The surface that the binder covered was mostly helical with a loop edge, rich in acidic side chains but dotted with basic and aromatic ones. It belonged to the target, a SiaC family regulatory phosphoprotein domain-containing protein from Salinivirgaceae. Every structure here was computed, and every effect on binding is likewise a calculated prediction, not a measurement.

Target sequence: MSIYIHEPTSDLPSITLDSRTGTFEIGGTSFPEDAHEFFKPVLEWIDEFMEDPLDELCLCFKLTYYNTSSSKIIHTIFEKFEELYDKGYAITIEWYHDAEDEDMYESGLAYKERIDIPFEIIEM

Starting binder, an antibody Fv: VH: EVQLQESGPGLVQPSQSLSITCTVSGFSLTDYKVHWVRQSPGKGLEWLGVIWGDGTTKYNAAFISRLSISKDNSKSQVFFKMNSLQTNDTAIYFCVRGKGKSFRLDYWGQGTLVTVSA VL: DVLMTQTPLSLPVSLGDQASISCRSSQTLENGLLPGSVEWYLQKPGQSPKLLIYKTSRLASGVPDRFSGSGSGTDFTLKISRVEAADLGVYYCFQDFKDPATFGGGTKLEIK

Binder residues were numbered sequentially along each chain, VH or VL. In the starting model, VL Leu33, Leu34 and Pro35 in CDR-L1 lay against target Ser107, Ala110, Tyr111, His75 and Arg114. VL Lys55 and Arg58 paired with target acids, VL Asp96 paired with target Arg114, and VH Lys101 and Arg104 in CDR-H3 reached the loop edge. This was the first incumbent.

In the G100S design, mutated in VH, the bond with the target was predicted to be far weaker than in the incumbent. Gly100 sat in CDR-H3 beside Lys101 and made only slight contact with target Asp116. With Ser there, the model found no placement it could trust. The lost contact was too small to explain so large a drop; the added side chain may simply have been unwelcome in this tight loop. The incumbent stayed.

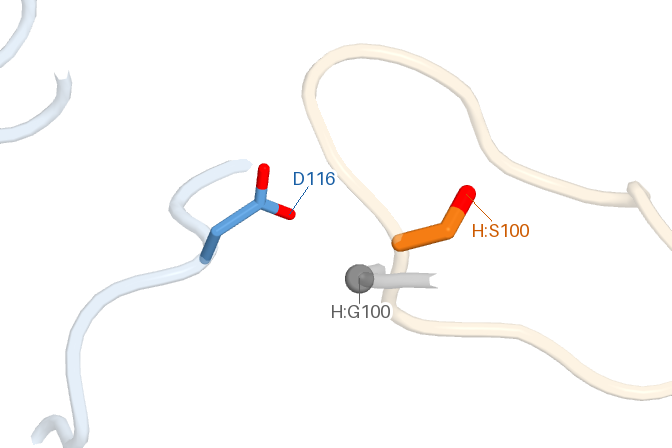
VH G100S near target Asp116, with the old side chain in gray, the new one in orange and the target residue in blue. Here and below, any dashes link polar atoms that lie close in one sampled model; the description keeps to bonds found in a majority of the models.

The L33D mutation in VL was thought to leave the binder just as able to bind the target, on the model's estimate. Leu33, in CDR-L1, had packed on target Ser107, Ala110 and Tyr111. Asp33 turned instead to target Tyr66, with a hydrogen bond, and also touched Ser71, while VH Arg104 lost its salt bridge with target Asp86. Polar contacts probably made up for the lost greasy ones. With no predicted gain, the mutation was not carried forward.

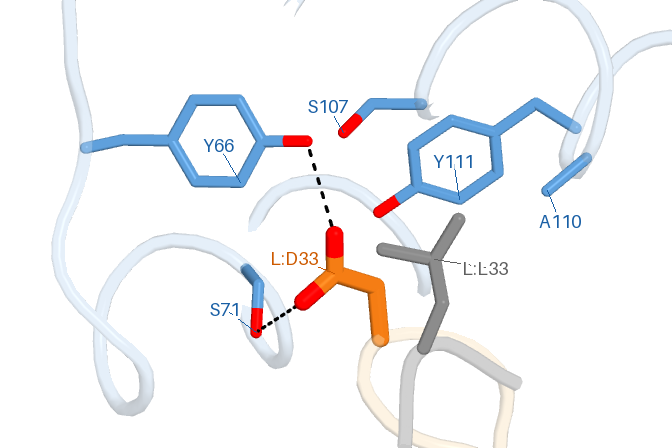
VL L33D among target Tyr66, Ser71, Ser107, Ala110 and Tyr111.

The next design combined K101R in VH with Y54R in VL, and the model said that the pair greatly weakened the interface with the target. Lys101 had used its side chain to hydrogen-bond to the backbone of target Lys112, had packed on Glu113 and Arg114, and had made a backbone hydrogen bond to Asp116. Tyr54, a framework residue next to CDR-L2, had hydrogen-bonded to target Asp86. Neither Arg could be placed reliably. Arg keeps the positive charge of Lys but is bulkier, which may have mattered at 101; the two mutations were not separated. Both were dropped.

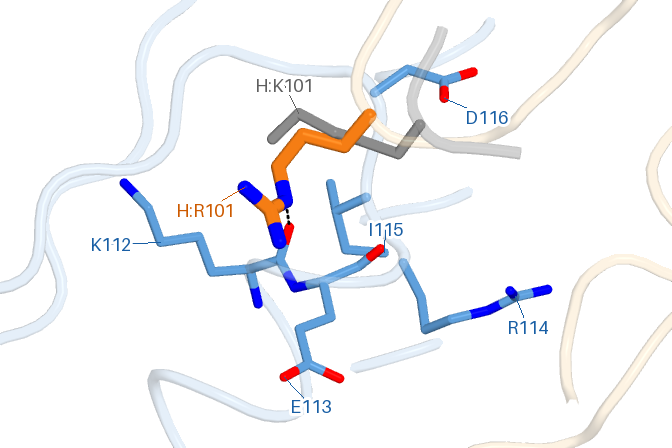
VH K101R beside target Lys112, Glu113, Arg114, Ile115 and Asp116.

Introducing G32D and Y54F together into VL raised the binder's predicted affinity for the target. Gly32, in CDR-L1, had made no steady contact; Asp32 made a backbone hydrogen bond to target Ser71. Phe54 lacked the hydroxyl of Tyr54, so the hydrogen bond to target Asp86 gave way to a faint touch, while VL Arg58 newly packed on Glu83. The Ser71 contact may have outweighed the one lost at Asp86, though the design could not say which mutation helped. Both were kept, and this became the incumbent.

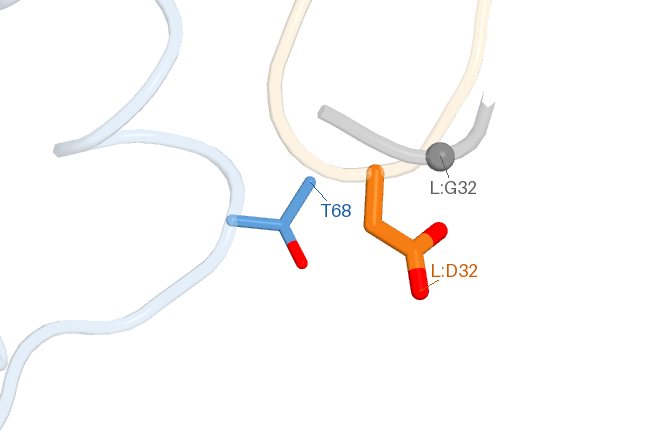
VL G32D near target Thr68.

Once P35F and K55H were made in VL, the binder was expected to grip the target more tightly than the incumbent did. Pro35 had packed on target His75; Phe35 covered both Lys72 and His75 and added a backbone hydrogen bond to His75. In CDR-L2, Lys55 had formed salt bridges with target Glu82 and Asp116, whereas His55 only grazed Glu82. VL Arg58 also lost its salt bridge with Glu82, but VL Glu30 gained one with Lys72, and VL Phe97 a backbone hydrogen bond to Arg114. The larger aromatic ring plausibly offset the weaker charge pairing. Both mutations were carried forward.

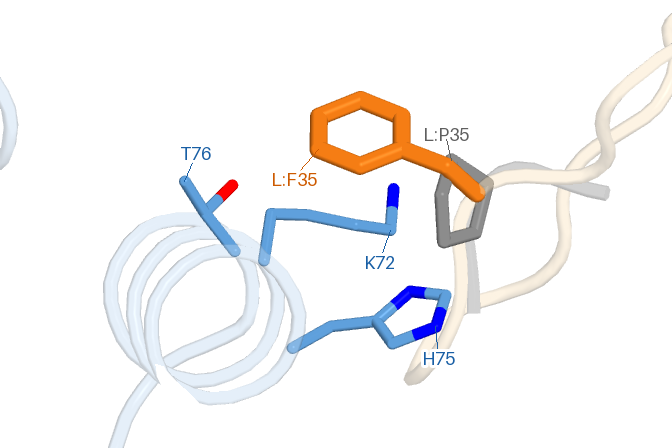
VL P35F beside target Lys72, His75 and Thr76.

For the binder carrying F35A in VL, the association with the target was predicted to be disfavored relative to the incumbent. Ala35 kept the backbone hydrogen bond to target His75 but lost the packing on Lys72 and His75. VL His55 picked up packing on Glu79, which evidently did not compensate. Since this mutation was made alone, the loss pointed to the Phe side chain itself: Ala is too small to cover the same surface. Phe35 stayed.

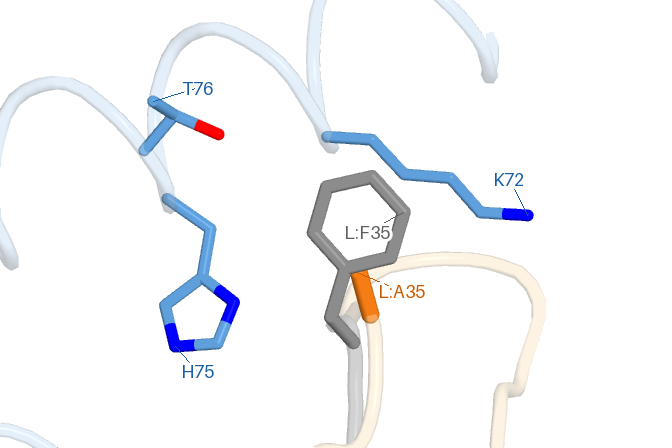
VL F35A beside target Lys72, His75 and Thr76.

In the R104E design, mutated in VH, the bond with the target was predicted to be about as strong as in the incumbent. Arg104, in CDR-H3, had formed salt bridges with target Asp86 and Asp116. Glu104 reversed the charge and sat close to Asp116, where like charges should repel. The contacts therefore did not explain the small effect; perhaps those salt bridges had contributed little. Arg104 was retained.

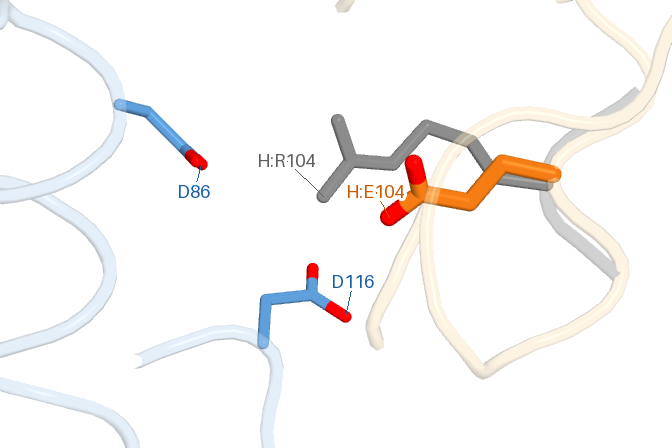
VH R104E near target Asp86 and Asp116.

The L34D and D96N pair, both in VL, was thought to leave the binder far less able to bind the target, according to the model. Leu34, in CDR-L1, had packed on target His75 and Tyr111. Asp96, in CDR-L3, had held target Arg114 through a salt bridge and a backbone hydrogen bond. Neither new residue settled into a dependable position. Asp34 put a charge where a greasy side chain had packed, and Asn96 had no charge to offer Arg114; either could have done the damage. The incumbent was unchanged.

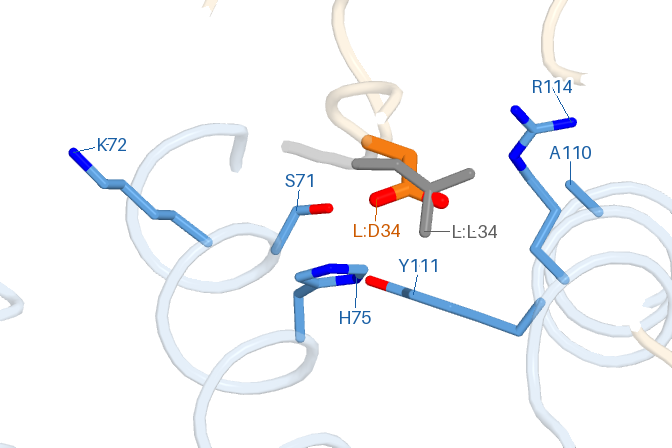
VL L34D among target Ser71, Lys72, His75, Ala110, Tyr111 and Arg114.

With N31I and D96L introduced together in VL, the model said that the interface with the target was much weakened. Asn31, in CDR-L1, had made a backbone hydrogen bond to target Lys72, and Asp96 had its salt bridge and backbone hydrogen bond to Arg114. Both contacts became uncertain in the new model. Leu96 could not form a salt bridge, a likely part of the loss, but the share due to Ile31 remained unknown. Neither mutation was kept.

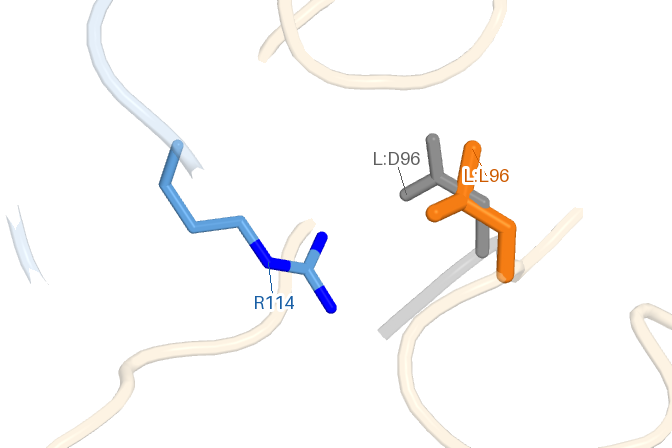
VL D96L laid onto the earlier design's pose, near target Arg114.

Introducing D32Y and L33G into VL sharply lowered the binder's predicted affinity for the target. Asp32 had made its backbone hydrogen bond to target Ser71, and Leu33 had packed on Tyr66, Ser107, Ala110 and Tyr111. The model could not position Tyr32 or Gly33 with any assurance. Gly33 had no side chain with which to replace Leu33's contacts, a plausible cause, although bulky Tyr32 may also have disturbed the loop. Asp32 and Leu33 stayed.

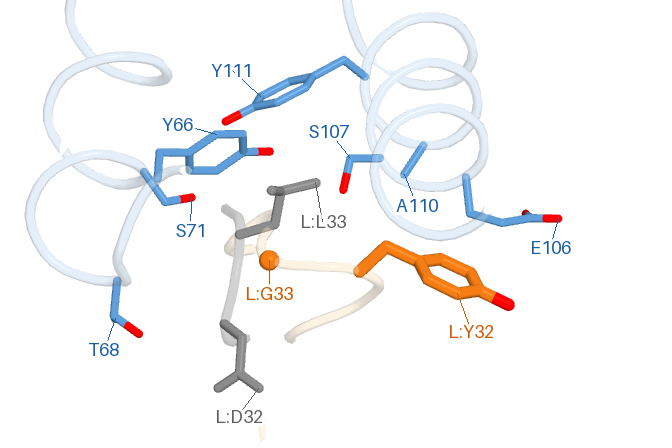
VL L33G and D32Y among target Tyr66, Thr68, Ser71, Glu106, Ser107, Ala110 and Tyr111.

Once F35P and D96S were made in VL, the binder was expected to grip the target much more loosely than the incumbent did. Phe35 had packed on target Lys72 and His75, with a backbone hydrogen bond to His75; Asp96 had bound Arg114. The model lost its certainty about both sites. Pro had occupied position 35 at the start, so the uncharged Ser96 may have mattered more, but this design could not settle it. Both mutations were rejected.

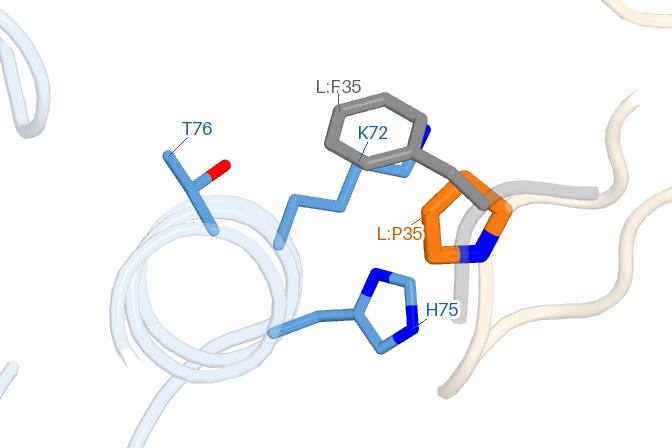
VL F35P beside target Lys72, His75 and Thr76.

For the binder carrying S37D in VL, the association with the target was predicted to be favored over the incumbent. Ser37, in CDR-L1, had made no steady contact. Asp37 came close to target Glu79, a like charge that should not help. Elsewhere, VL His55 gained a hydrogen bond to Glu82, and VL Leu33 exchanged packing on Ala110 for packing on Ser71. Those shifts may have contributed, but the contacts gave no clear reason for the gain. Asp37 was kept in the new incumbent.

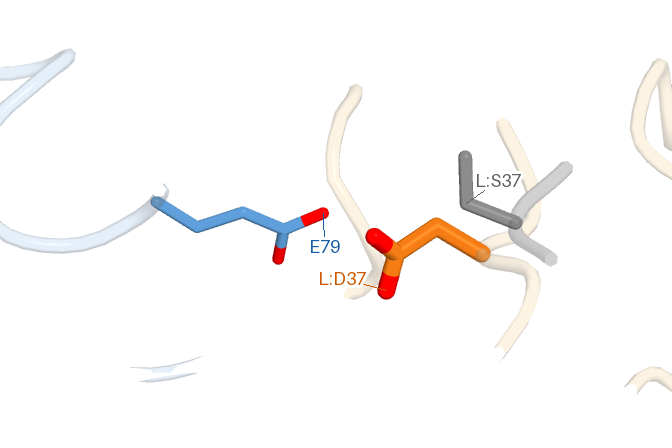
VL S37D near target Glu79.

In the design joining K101Q in VH with F35N in VL, the bond with the target was predicted to be far weaker than in the incumbent. Lys101's side chain had by then hydrogen-bonded to the backbone of both target Lys112 and Ile115. Gln101 lost those bonds but kept its packing on the loop and its backbone hydrogen bond to Asp116. Phe35 had packed on Lys72, His75, Thr76 and Glu79; Asn35 packed only on Lys72, hydrogen-bonded to that residue's backbone, and kept its own backbone hydrogen bond to His75. VL Leu33 and Phe97 also lost backbone hydrogen bonds, to Ser71 and Arg114. Asn's smaller, polar side chain probably covered the helix poorly, but the blame could not be divided. The incumbent stayed.

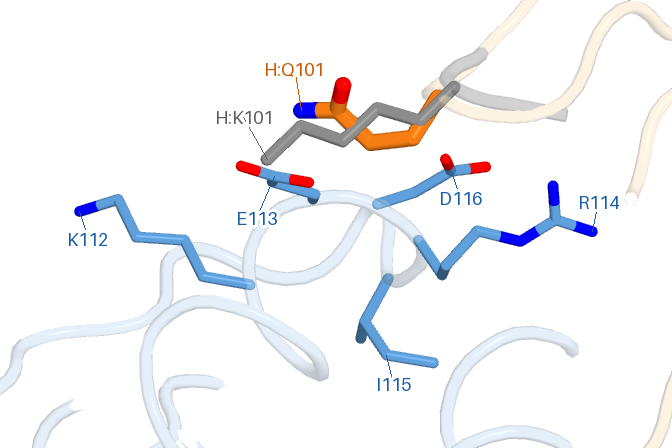
VH K101Q beside target Lys112, Glu113, Arg114, Ile115 and Asp116.

The L33D and H55K pair in VL was thought to leave the binder better able to bind the target, in the model's prediction. Leu33 had packed on target Tyr66, Ser71, Ser107 and Tyr111. Asp33 kept the backbone hydrogen bond to Ser71, added a hydrogen bond to Ser107, and packed on Ser107 and Ala110. His55 had hydrogen-bonded to Glu82; Lys55, the residue present at the start, formed salt bridges with Glu79 and Glu82. VL Asp32 gained a backbone hydrogen bond to Lys72, while Glu30 lost its salt bridge there. Restored positive charge facing two acids was a likely contributor, but the pair was not separated. Both mutations entered the incumbent.

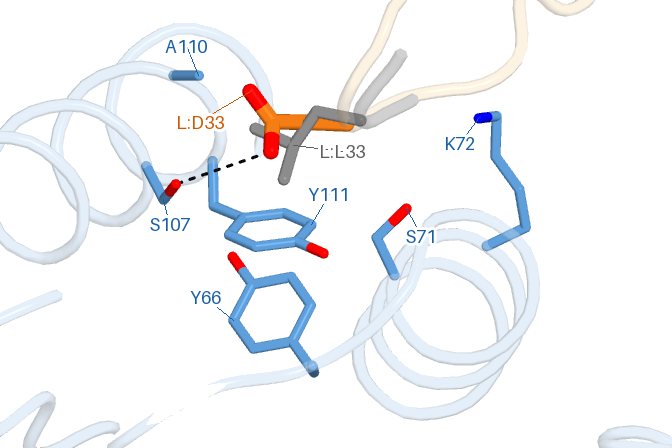
VL L33D among target Tyr66, Ser71, Lys72, Ser107, Ala110 and Tyr111.

The last design joined K101M in VH with F97R in VL, and the model said that they weakened the interface with the target severely. Lys101 had held the backbone of target Lys112 and Ile115, and Phe97, in CDR-L3, had packed on Arg114. Neither replacement had a trustworthy position. Met101 could not supply the Lys side chain's hydrogen bonds, and Arg97 brought a positive charge towards Arg114; either was a plausible cause. Both were discarded.

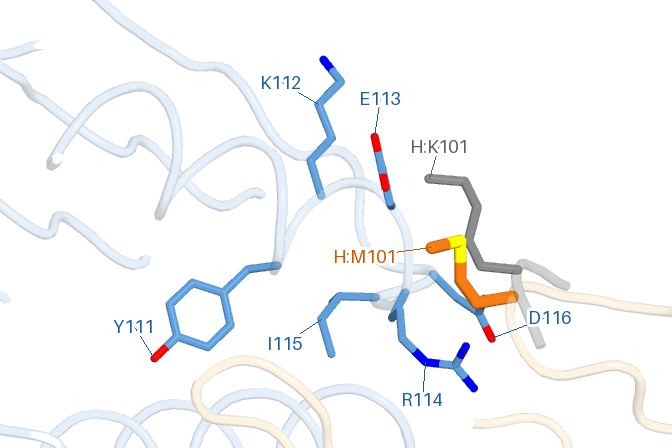
VH K101M laid onto the earlier design's pose, near target Tyr111, Lys112, Glu113, Arg114, Ile115 and Asp116.

The overall best was therefore the incumbent carrying VL G32D, L33D, P35F, S37D and Y54F, with Lys55 back in place. Its predicted advantage over the start was large.

Final sequence: VH: EVQLQESGPGLVQPSQSLSITCTVSGFSLTDYKVHWVRQSPGKGLEWLGVIWGDGTTKYNAAFISRLSISKDNSKSQVFFKMNSLQTNDTAIYFCVRGKGKSFRLDYWGQGTLVTVSA VL: DVLMTQTPLSLPVSLGDQASISCRSSQTLENDDLFGDVEWYLQKPGQSPKLLIFKTSRLASGVPDRFSGSGSGTDFTLKISRVEAADLGVYYCFQDFKDPATFGGGTKLEIK

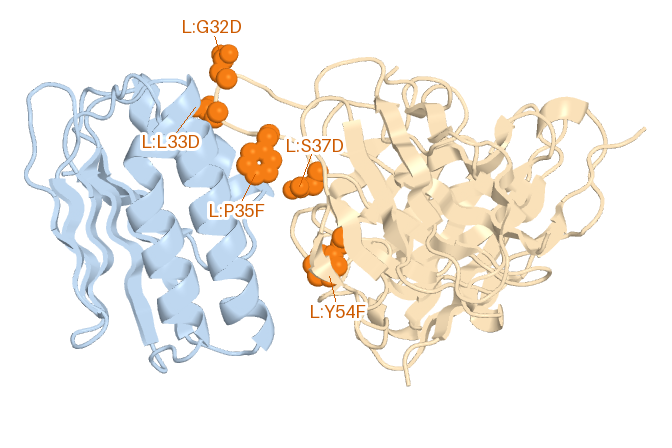
The whole final complex, with the target pale blue, the binder pale orange and the side chains that differ from the start shown as orange spheres.

The predictions favored a binder that covers the target helix around Lys72, His75, Thr76 and Glu79 with a large aromatic side chain. VL Phe35 did this, and Ala alone in its place was predicted to cost binding. Beside it, Leu34 supplied greasy packing on His75, Ala110, Tyr111 and Arg114; Asp looked risky there, though it was tried only with another mutation. Position 33 accepted Leu or Asp, whereas Gly, also tested in a pair, fared badly.

Charge called for more care. Lys55 suited target Glu79 and Glu82, and Arg58 suited Asp86, but His55 had been tolerated, and reversing the charge at VH Arg104 changed little. Asp37 was predicted to help despite facing Glu79, so simple charge matching did not explain everything.

For target Arg114, the safest predicted choice was to keep VL Asp96 and Phe97. Every replacement of Asp96 accompanied a large loss, as did Arg97, always alongside a second mutation. VH Lys101 deserved the same caution: Arg, Gln and Met all appeared in much weaker pairs. VH Gly100 was best left alone, since Ser by itself was predicted to be very costly.